Designing a minibinder against an Asp23/Gls24 family protein

The site on this target posed a problem of mixed chemistry. Nonpolar side chains on a helix and a neighbouring strand lay close to acidic ones, so a binder had to cover an oily surface without burying charges unpaired. The target was an Asp23/Gls24 family envelope stress response protein from Williamsia, possibly a single domain of it, and the binder had 65 residues. None of these binders was made or assayed, and all structures and binding effects are computed predictions.

Target sequence: MSSDAEVADAVVAATTSVPGVTGLNSGRFGEVATYTAGRRIVGVRLQEFSGEVHIEVDLSRNVMDTADAVRAAAEKASGRTITVIVEDVTVADPPPGEIADHDAVVGTQDPPGLAAADGDR

Starting binder: STHNAAAELLRRPPITVREIMQIIFPFHPQGEFDGIREFLRQVIKRQKSARIRKVARALLRQFLP

Folding the sequences together gives this model.
């Protein structure tokens, strides 16, 4: 029989164990948390049959895969339907010598349609 | 609709990472990668923040065919 505090702790542990997660996030105004006696558990909000987990991820891994892995792990840890919110990301540089974009055209030609005229003055 | 939300968001810099994620998540389960790629290309083209452009480029790589 797990209290909400024990469930939230299990969710945090499961979430932070997913590769690509760099942390939990309390939302724009600090509003996402589970409160327990003596402490505040950041980034997890639980309801009877559902919950939210707000995370920060790094983009060295596919963000959709990371978010789905968090959802699955948090649902397993809580027994509840979990919505995952990605609040922020970090971009990791590729490892030296093992360039991620070997076959891509050099990034200096990232052509987002930059003709000589940008179309807006 | 999602198209209107993306267009409205692109008109109002600066765009946050959370807002970018809110646009692209509804596309992924439906396999609408063309829409995700087009939105991210517009972020790269129109946003002045170097950080936001870097994030958008990194995300775009994850949806290349």
């Amino acid at each position: 029989m797990s209290s909400d505090a024990e469930v939230a702790d299990a969710v945090v542990a499961a979430t932070t164990s997913v590769p690509g997660v760099t942390g939990l996030n309390s939302g724009r105004f600090g509003e996402v948390a589970t409160y327990t006696a003596g402490r505040r558990i950041v980034g997890v909000r639980l309801q009877e049959f559902s919950g939210e987990v707000h995370i920060e991820v790094d983009l060295s891994r596919n963000v959709m895969d990371t978010a789905d892995a968090v959802r699955a792990a948090a649902e397993k840890a809580s027994g509840r339907t979990i919505t995952v919110i990605v609040e922020d990301v970090t971009v990791a540089d590729p490892p030296p010598g093992e360039i991620a974009d070997h076959d891509a055209v050099v990034g200096t030609q990232d052509p987002p349609g930059l003709a000589a005229a940008d179309g807006d003055r | 609709s999602t198209h209107n939300a993306a267009a409205e968001l692109l008109r109002r810099p600066p765009i946050t990472v959370r807002e970018i994620m809110q646009i692209i998540f509804p596309f992924h389960p439906q396999g609408e990668f063309d829409g995700i790629r087009e939105f991210l290309r517009q972020v790269i083209k129109r946003q002045k923040s170097a950080r936001i452009r870097k994030v958008a480029r990194a995300l775009l790589r994850q949806f290349l065919p």

The starting binder used its second and fourth helices. From the second, V17 and R18 met the target's E87, D88 and V89, while M21, I24, F25 and H28 covered the patch formed by the target's V63, M64, A67 and V86. From the fourth, R51 paired with the target's D88, Q62 hydrogen-bonded to target backbone, and K54, V55, A58, L59 and F63 added packing. Each candidate was made from the best design so far, the incumbent, and compared with it. Changed positions always belong to the binder.

The first candidate changed F to Y at position 25 and H to S at position 28. F25 had rested on the target's M64, A67 and V86, and H28 on M64. The pair was predicted to be neutral and was not kept. Both new residues touched M64, but Y25 lacked the other contacts, a loss the slightly shifted pose apparently tolerated.

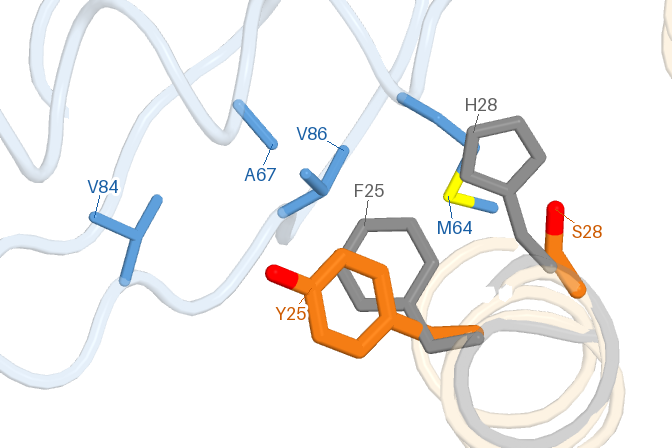
F to Y at 25 and H to S at 28 near the target's M64, A67, V84 and V86, with old side chains gray, new ones orange and target residues blue. Only one of the repeated predictions is pictured each time, with dashes for its possible hydrogen bonds; the discussion ignores those that don't recur across predictions.

Next came V to Q at position 17, where valine had packed against the target's D88 and V89. Predicted affinity was lower. Q17 hydrogen-bonded to D88 and the backbone of V89, but the binder moved, and among other rearrangements R51 lost its salt bridge to D88. The new hydrogen bonds probably did not repay the disturbance.

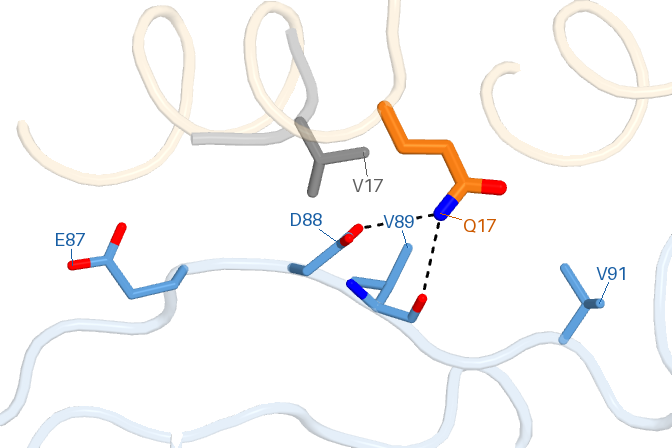
V to Q at 17 beside the target's E87, D88, V89 and V91.

The same valine was then shortened, V to A at position 17. This candidate was predicted to bind more weakly. Alanine hardly reached the target's D88 and V89, suggesting that the branched side chain had filled useful space.

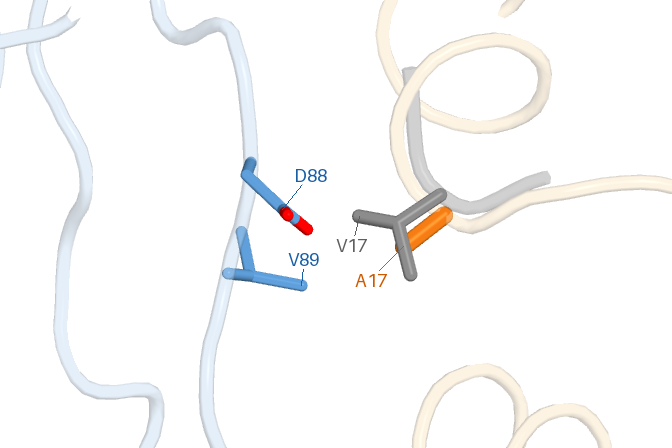
V to A at 17 beside the target's D88 and V89.

K to V at position 45 replaced a third-helix lysine that had no stable contact with the target. Predicted affinity was essentially unchanged, and the starting design remained the incumbent. Valine made no contact either, although a shift in pose brought the binder's R18 near the target's like-charged R28.

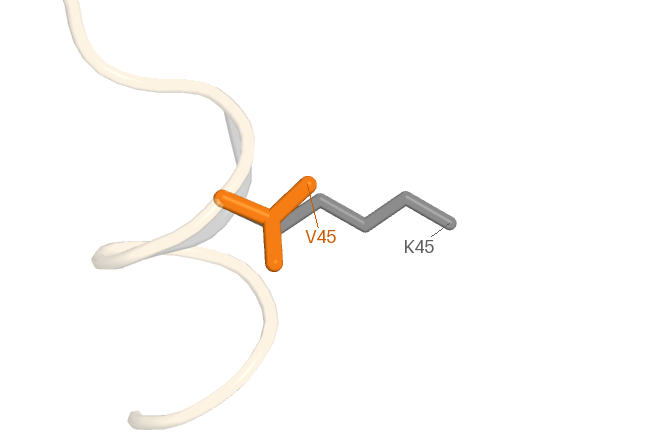
K to V at 45, with no target residue close enough to draw.

Q to E at position 22 altered a second-helix residue that also had no lasting partner on the target. The change was predicted to be beneficial, and this candidate became the incumbent. E22 stayed clear of the target, but R18 gained packing against the target's I85. Glutamate one turn from an arginine can pair with it, so E22 may have helped to position R18.

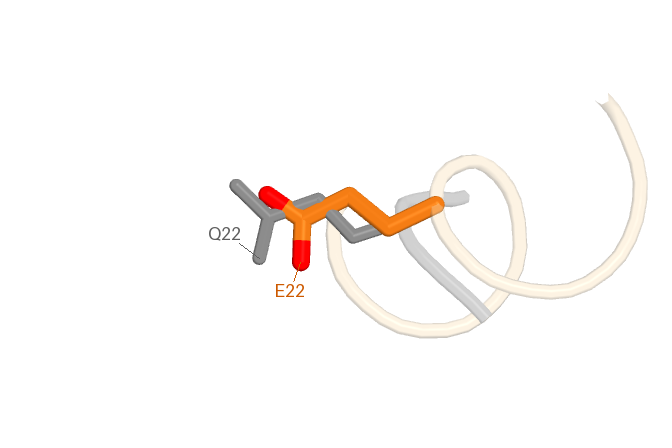
Q to E at 22, with no target residue close enough to draw.

The following candidate combined L to Y at position 59 with R to S at position 61. The binder's L59 had packed against the target's L59 and V63, whereas its R61 had no regular contact. Together the changes were predicted to be deleterious. Y59 only grazed the target's V63 and M64, S61 made no stable contact, and Q62 lost its hydrogen bond to the backbone of target L59. A bulky, polar-tipped ring may have fitted the leucine's place poorly, though neither change was tried alone.

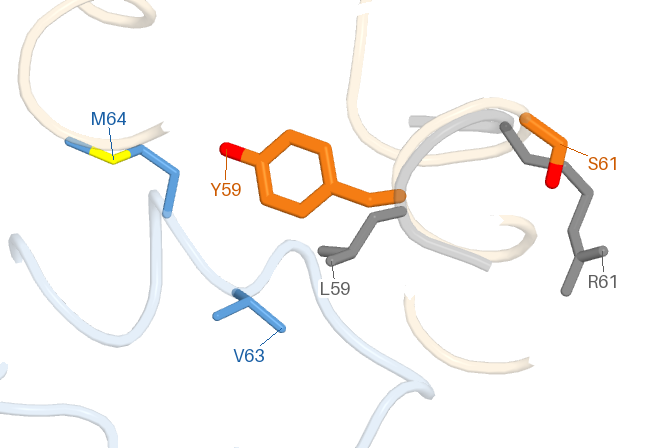
L to Y at 59 and R to S at 61 near the target's V63 and M64.

K to E at position 45 reversed the charge of a lysine that, in this incumbent, just brushed the target's D110. The change was predicted to be neutral and was dropped. E45 had no persistent contact, so the position seemed indifferent to charge.

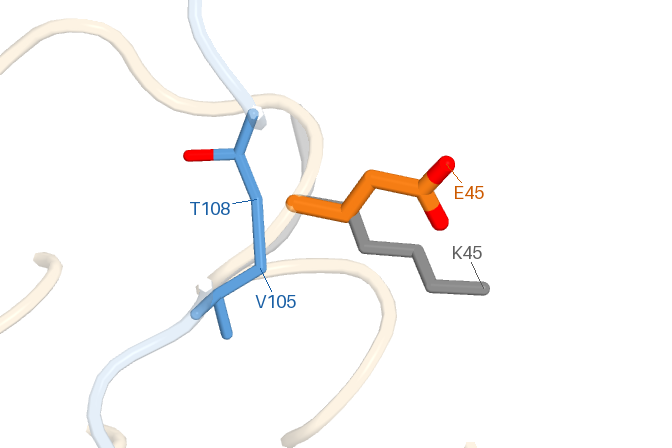
K to E at 45 near the target's V105 and T108.

In a binder loop, K to S at position 48 replaced a lysine with no settled target contact. The candidate was predicted to bind about as tightly as the incumbent, which stayed. Serine likewise lay outside the interface.

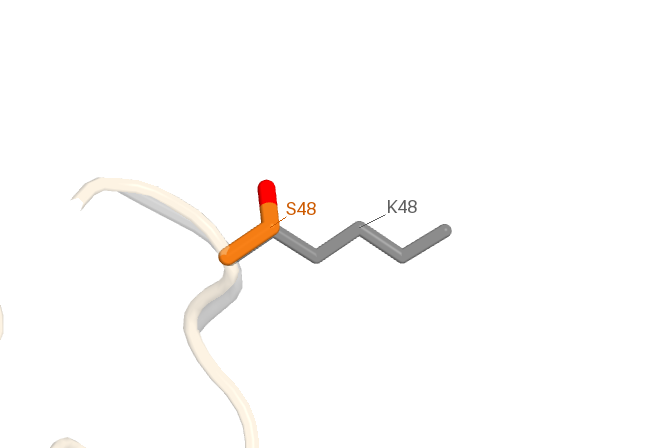
K to S at 48, with no target residue close enough to draw.

R to M at position 18 replaced an arginine that packed on the target's I85 and E87 and formed a salt bridge with E87. Predicted affinity was much lower. M18 lay against the target's R28 instead, while V17 lost its packing on V89 and R51 its hydrogen bond to that residue's backbone. Methionine is long but uncharged, and losing the ion pair probably loosened the binder along this strand.

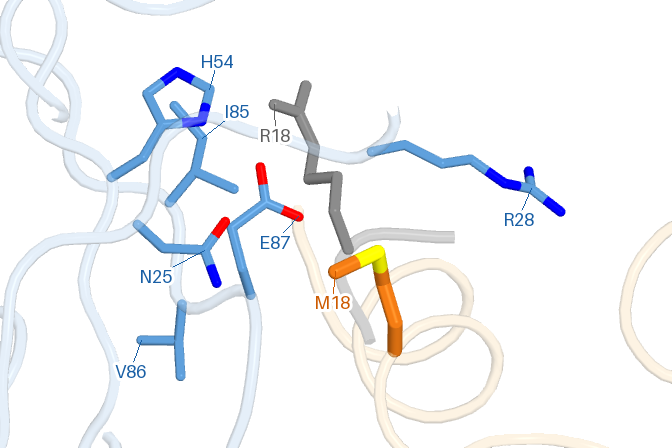
R to M at 18 among the target's N25, R28, H54, I85, V86 and E87.

R to E at position 18 put an acid in place of the same partner of target I85 and E87. This candidate was predicted to bind more weakly. E18 still packed on E87, but like charges now faced each other. Both replacements pointed to a need for the salt bridge, although charge alone did not explain why methionine fared worse.

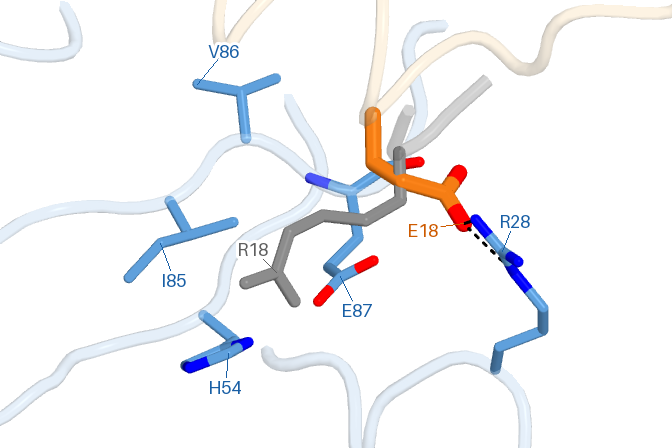
R to E at 18 among the target's R28, H54, I85, V86 and E87.

A to K at position 50 lengthened a fourth-helix residue that had only skimmed the target's D120. There was no appreciable difference in predicted affinity, and the incumbent stood. The lysine found no stable partner, so an acid nearby was evidently no guarantee of a salt bridge.

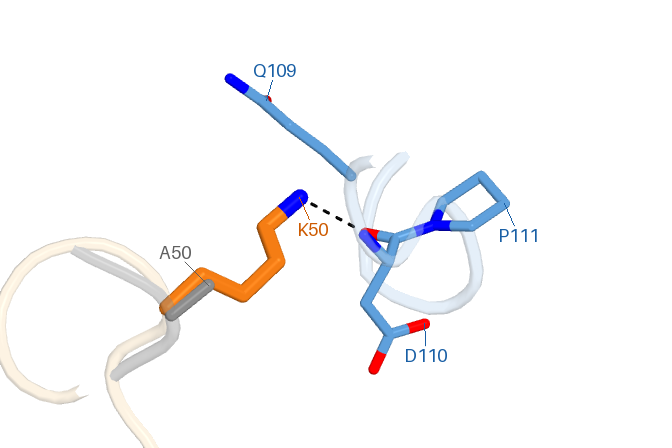
A to K at 50 near the target's Q109, D110 and P111.

P to R at position 14 changed a loop residue ahead of the second helix that made no sustained target contact. The candidate was predicted to bind more tightly and became the incumbent, carrying both E22 and R14. The pose shifted, but arginine made no steady contact either, so the contacts did not explain the gain. A freer loop or distant attraction to the acidic target might have contributed.

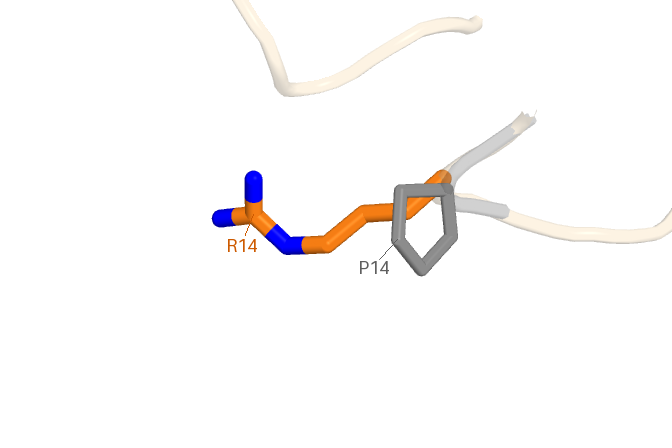
P to R at 14, with no target residue close enough to draw.

H to V at position 28 was then paired with R to N at position 51. H28 had lain on the target's M64, and R51 had bound both the carboxylate of D88 and the backbone of V89. Predicted affinity was lower. V28 still touched M64, but N51 had no stable contact and the binder adopted a different pose. The short, neutral asparagine was the likelier cause, although the changes were not separated.

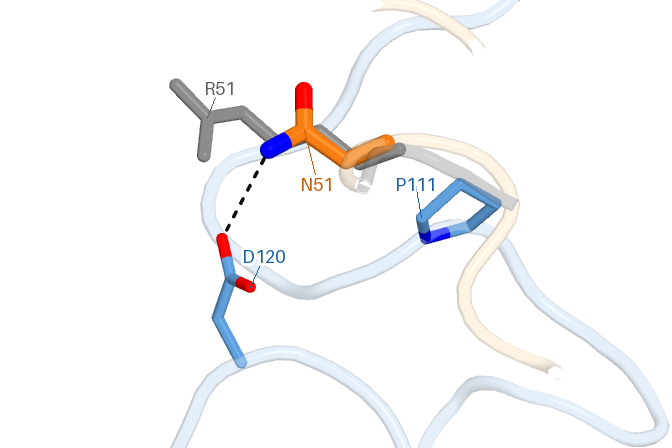
R to N at 51 near the target's P111 and D120.

V to L at position 17 enlarged the residue that sat against the target's D88 and V89. This was predicted to be strongly deleterious. Leucine touched only V89, and farther along the helix H28 came away from the target's M64. The longer, differently branched side chain probably displaced the helix, so nonpolar character alone was not enough.

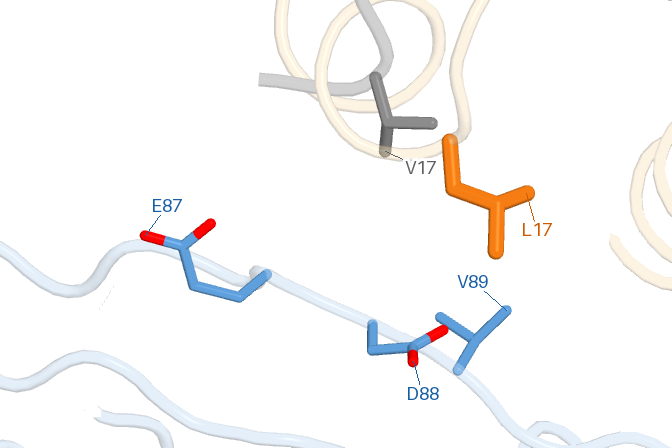
V to L at 17 beside the target's E87, D88 and V89.

Another candidate joined V to G at position 17 with K to A at position 54. V17 had packed on the target's D88 and V89, while K54 had packed on V91 and formed a salt bridge with D93. The result was predicted to bind far more weakly. Both small residues scarcely touched the target, the bridge to D93 was gone, and R18 lost its packing on I85 and E87. Glycine also tends to destabilize helices, but the loss could not be assigned to either change alone.

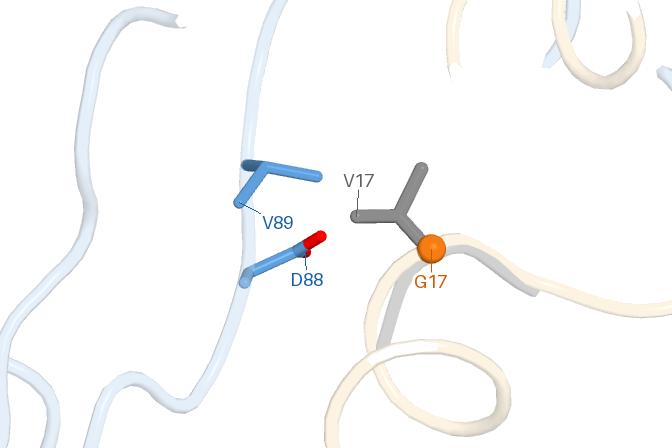
V to G at 17 beside the target's D88 and V89.

P to A at position 29 and Q to E at position 30 altered two second-helix residues without consistent target contacts. Predicted affinity was higher, and both changes entered the incumbent. Neither new residue engaged the target, and I24 lost its contact with the target's M64, so the contacts offered no explanation. Removing proline may have relaxed the helix, but its share of the gain was unknown.

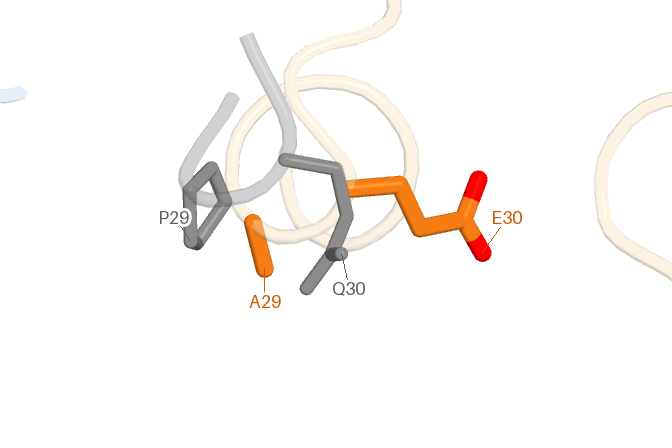
P to A at 29 and Q to E at 30, with no target residue close enough to draw.

R to F at position 57 replaced a fourth-helix arginine that had no regular target partner. The change was predicted to be neutral and was not adopted. F57 packed against the target's I99, but this peripheral contact apparently added little.

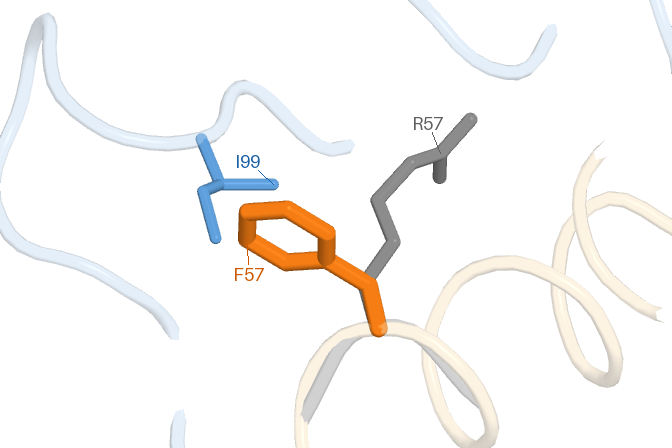
R to F at 57 beside the target's I99.

The best design overall therefore carried R14, E22, A29 and E30. It was predicted to bind much more tightly than the starting design, with a confidently modelled interface, even though none of these residues steadily touched the target.

Final binder: STHNAAAELLRRPRITVREIMEIIFPFHAEGEFDGIREFLRQVIKRQKSARIRKVARALLRQFLP

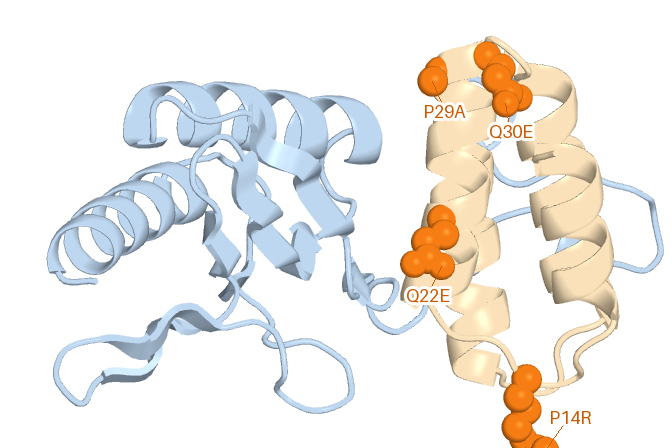
The whole final complex, with the target pale blue, the binder pale orange and side chains that differ from the start as orange spheres.

The predictions favored a compact, branched valine at binder position 17 against the target's D88 and V89, and an arginine at 18 to pair with E87. With less certainty, because they were changed only in pairs, they favored keeping R51 for the target's D88 and V89 backbone, K54 for V91 and D93, and leucine at 59 for the target's L59 and V63. The binder's M21, F25 and F63 supplied nonpolar cover over the target's V63, M64, A67 and V86, and Q62 supplied backbone hydrogen bonds, although of these only F25 was varied, in a pair predicted to be neutral.

The changes to avoid were smaller, longer or polar residues at 17, loss of the positive charge at 18, and probably a short neutral residue at 51 or tyrosine at 59. Positions 45, 48, 50 and 57 tolerated the replacements tried. Overall, the predictions favored preserving the close-fitting residues and ion pairs of the interface while adjusting positions in and just ahead of the second helix that did not contact the target.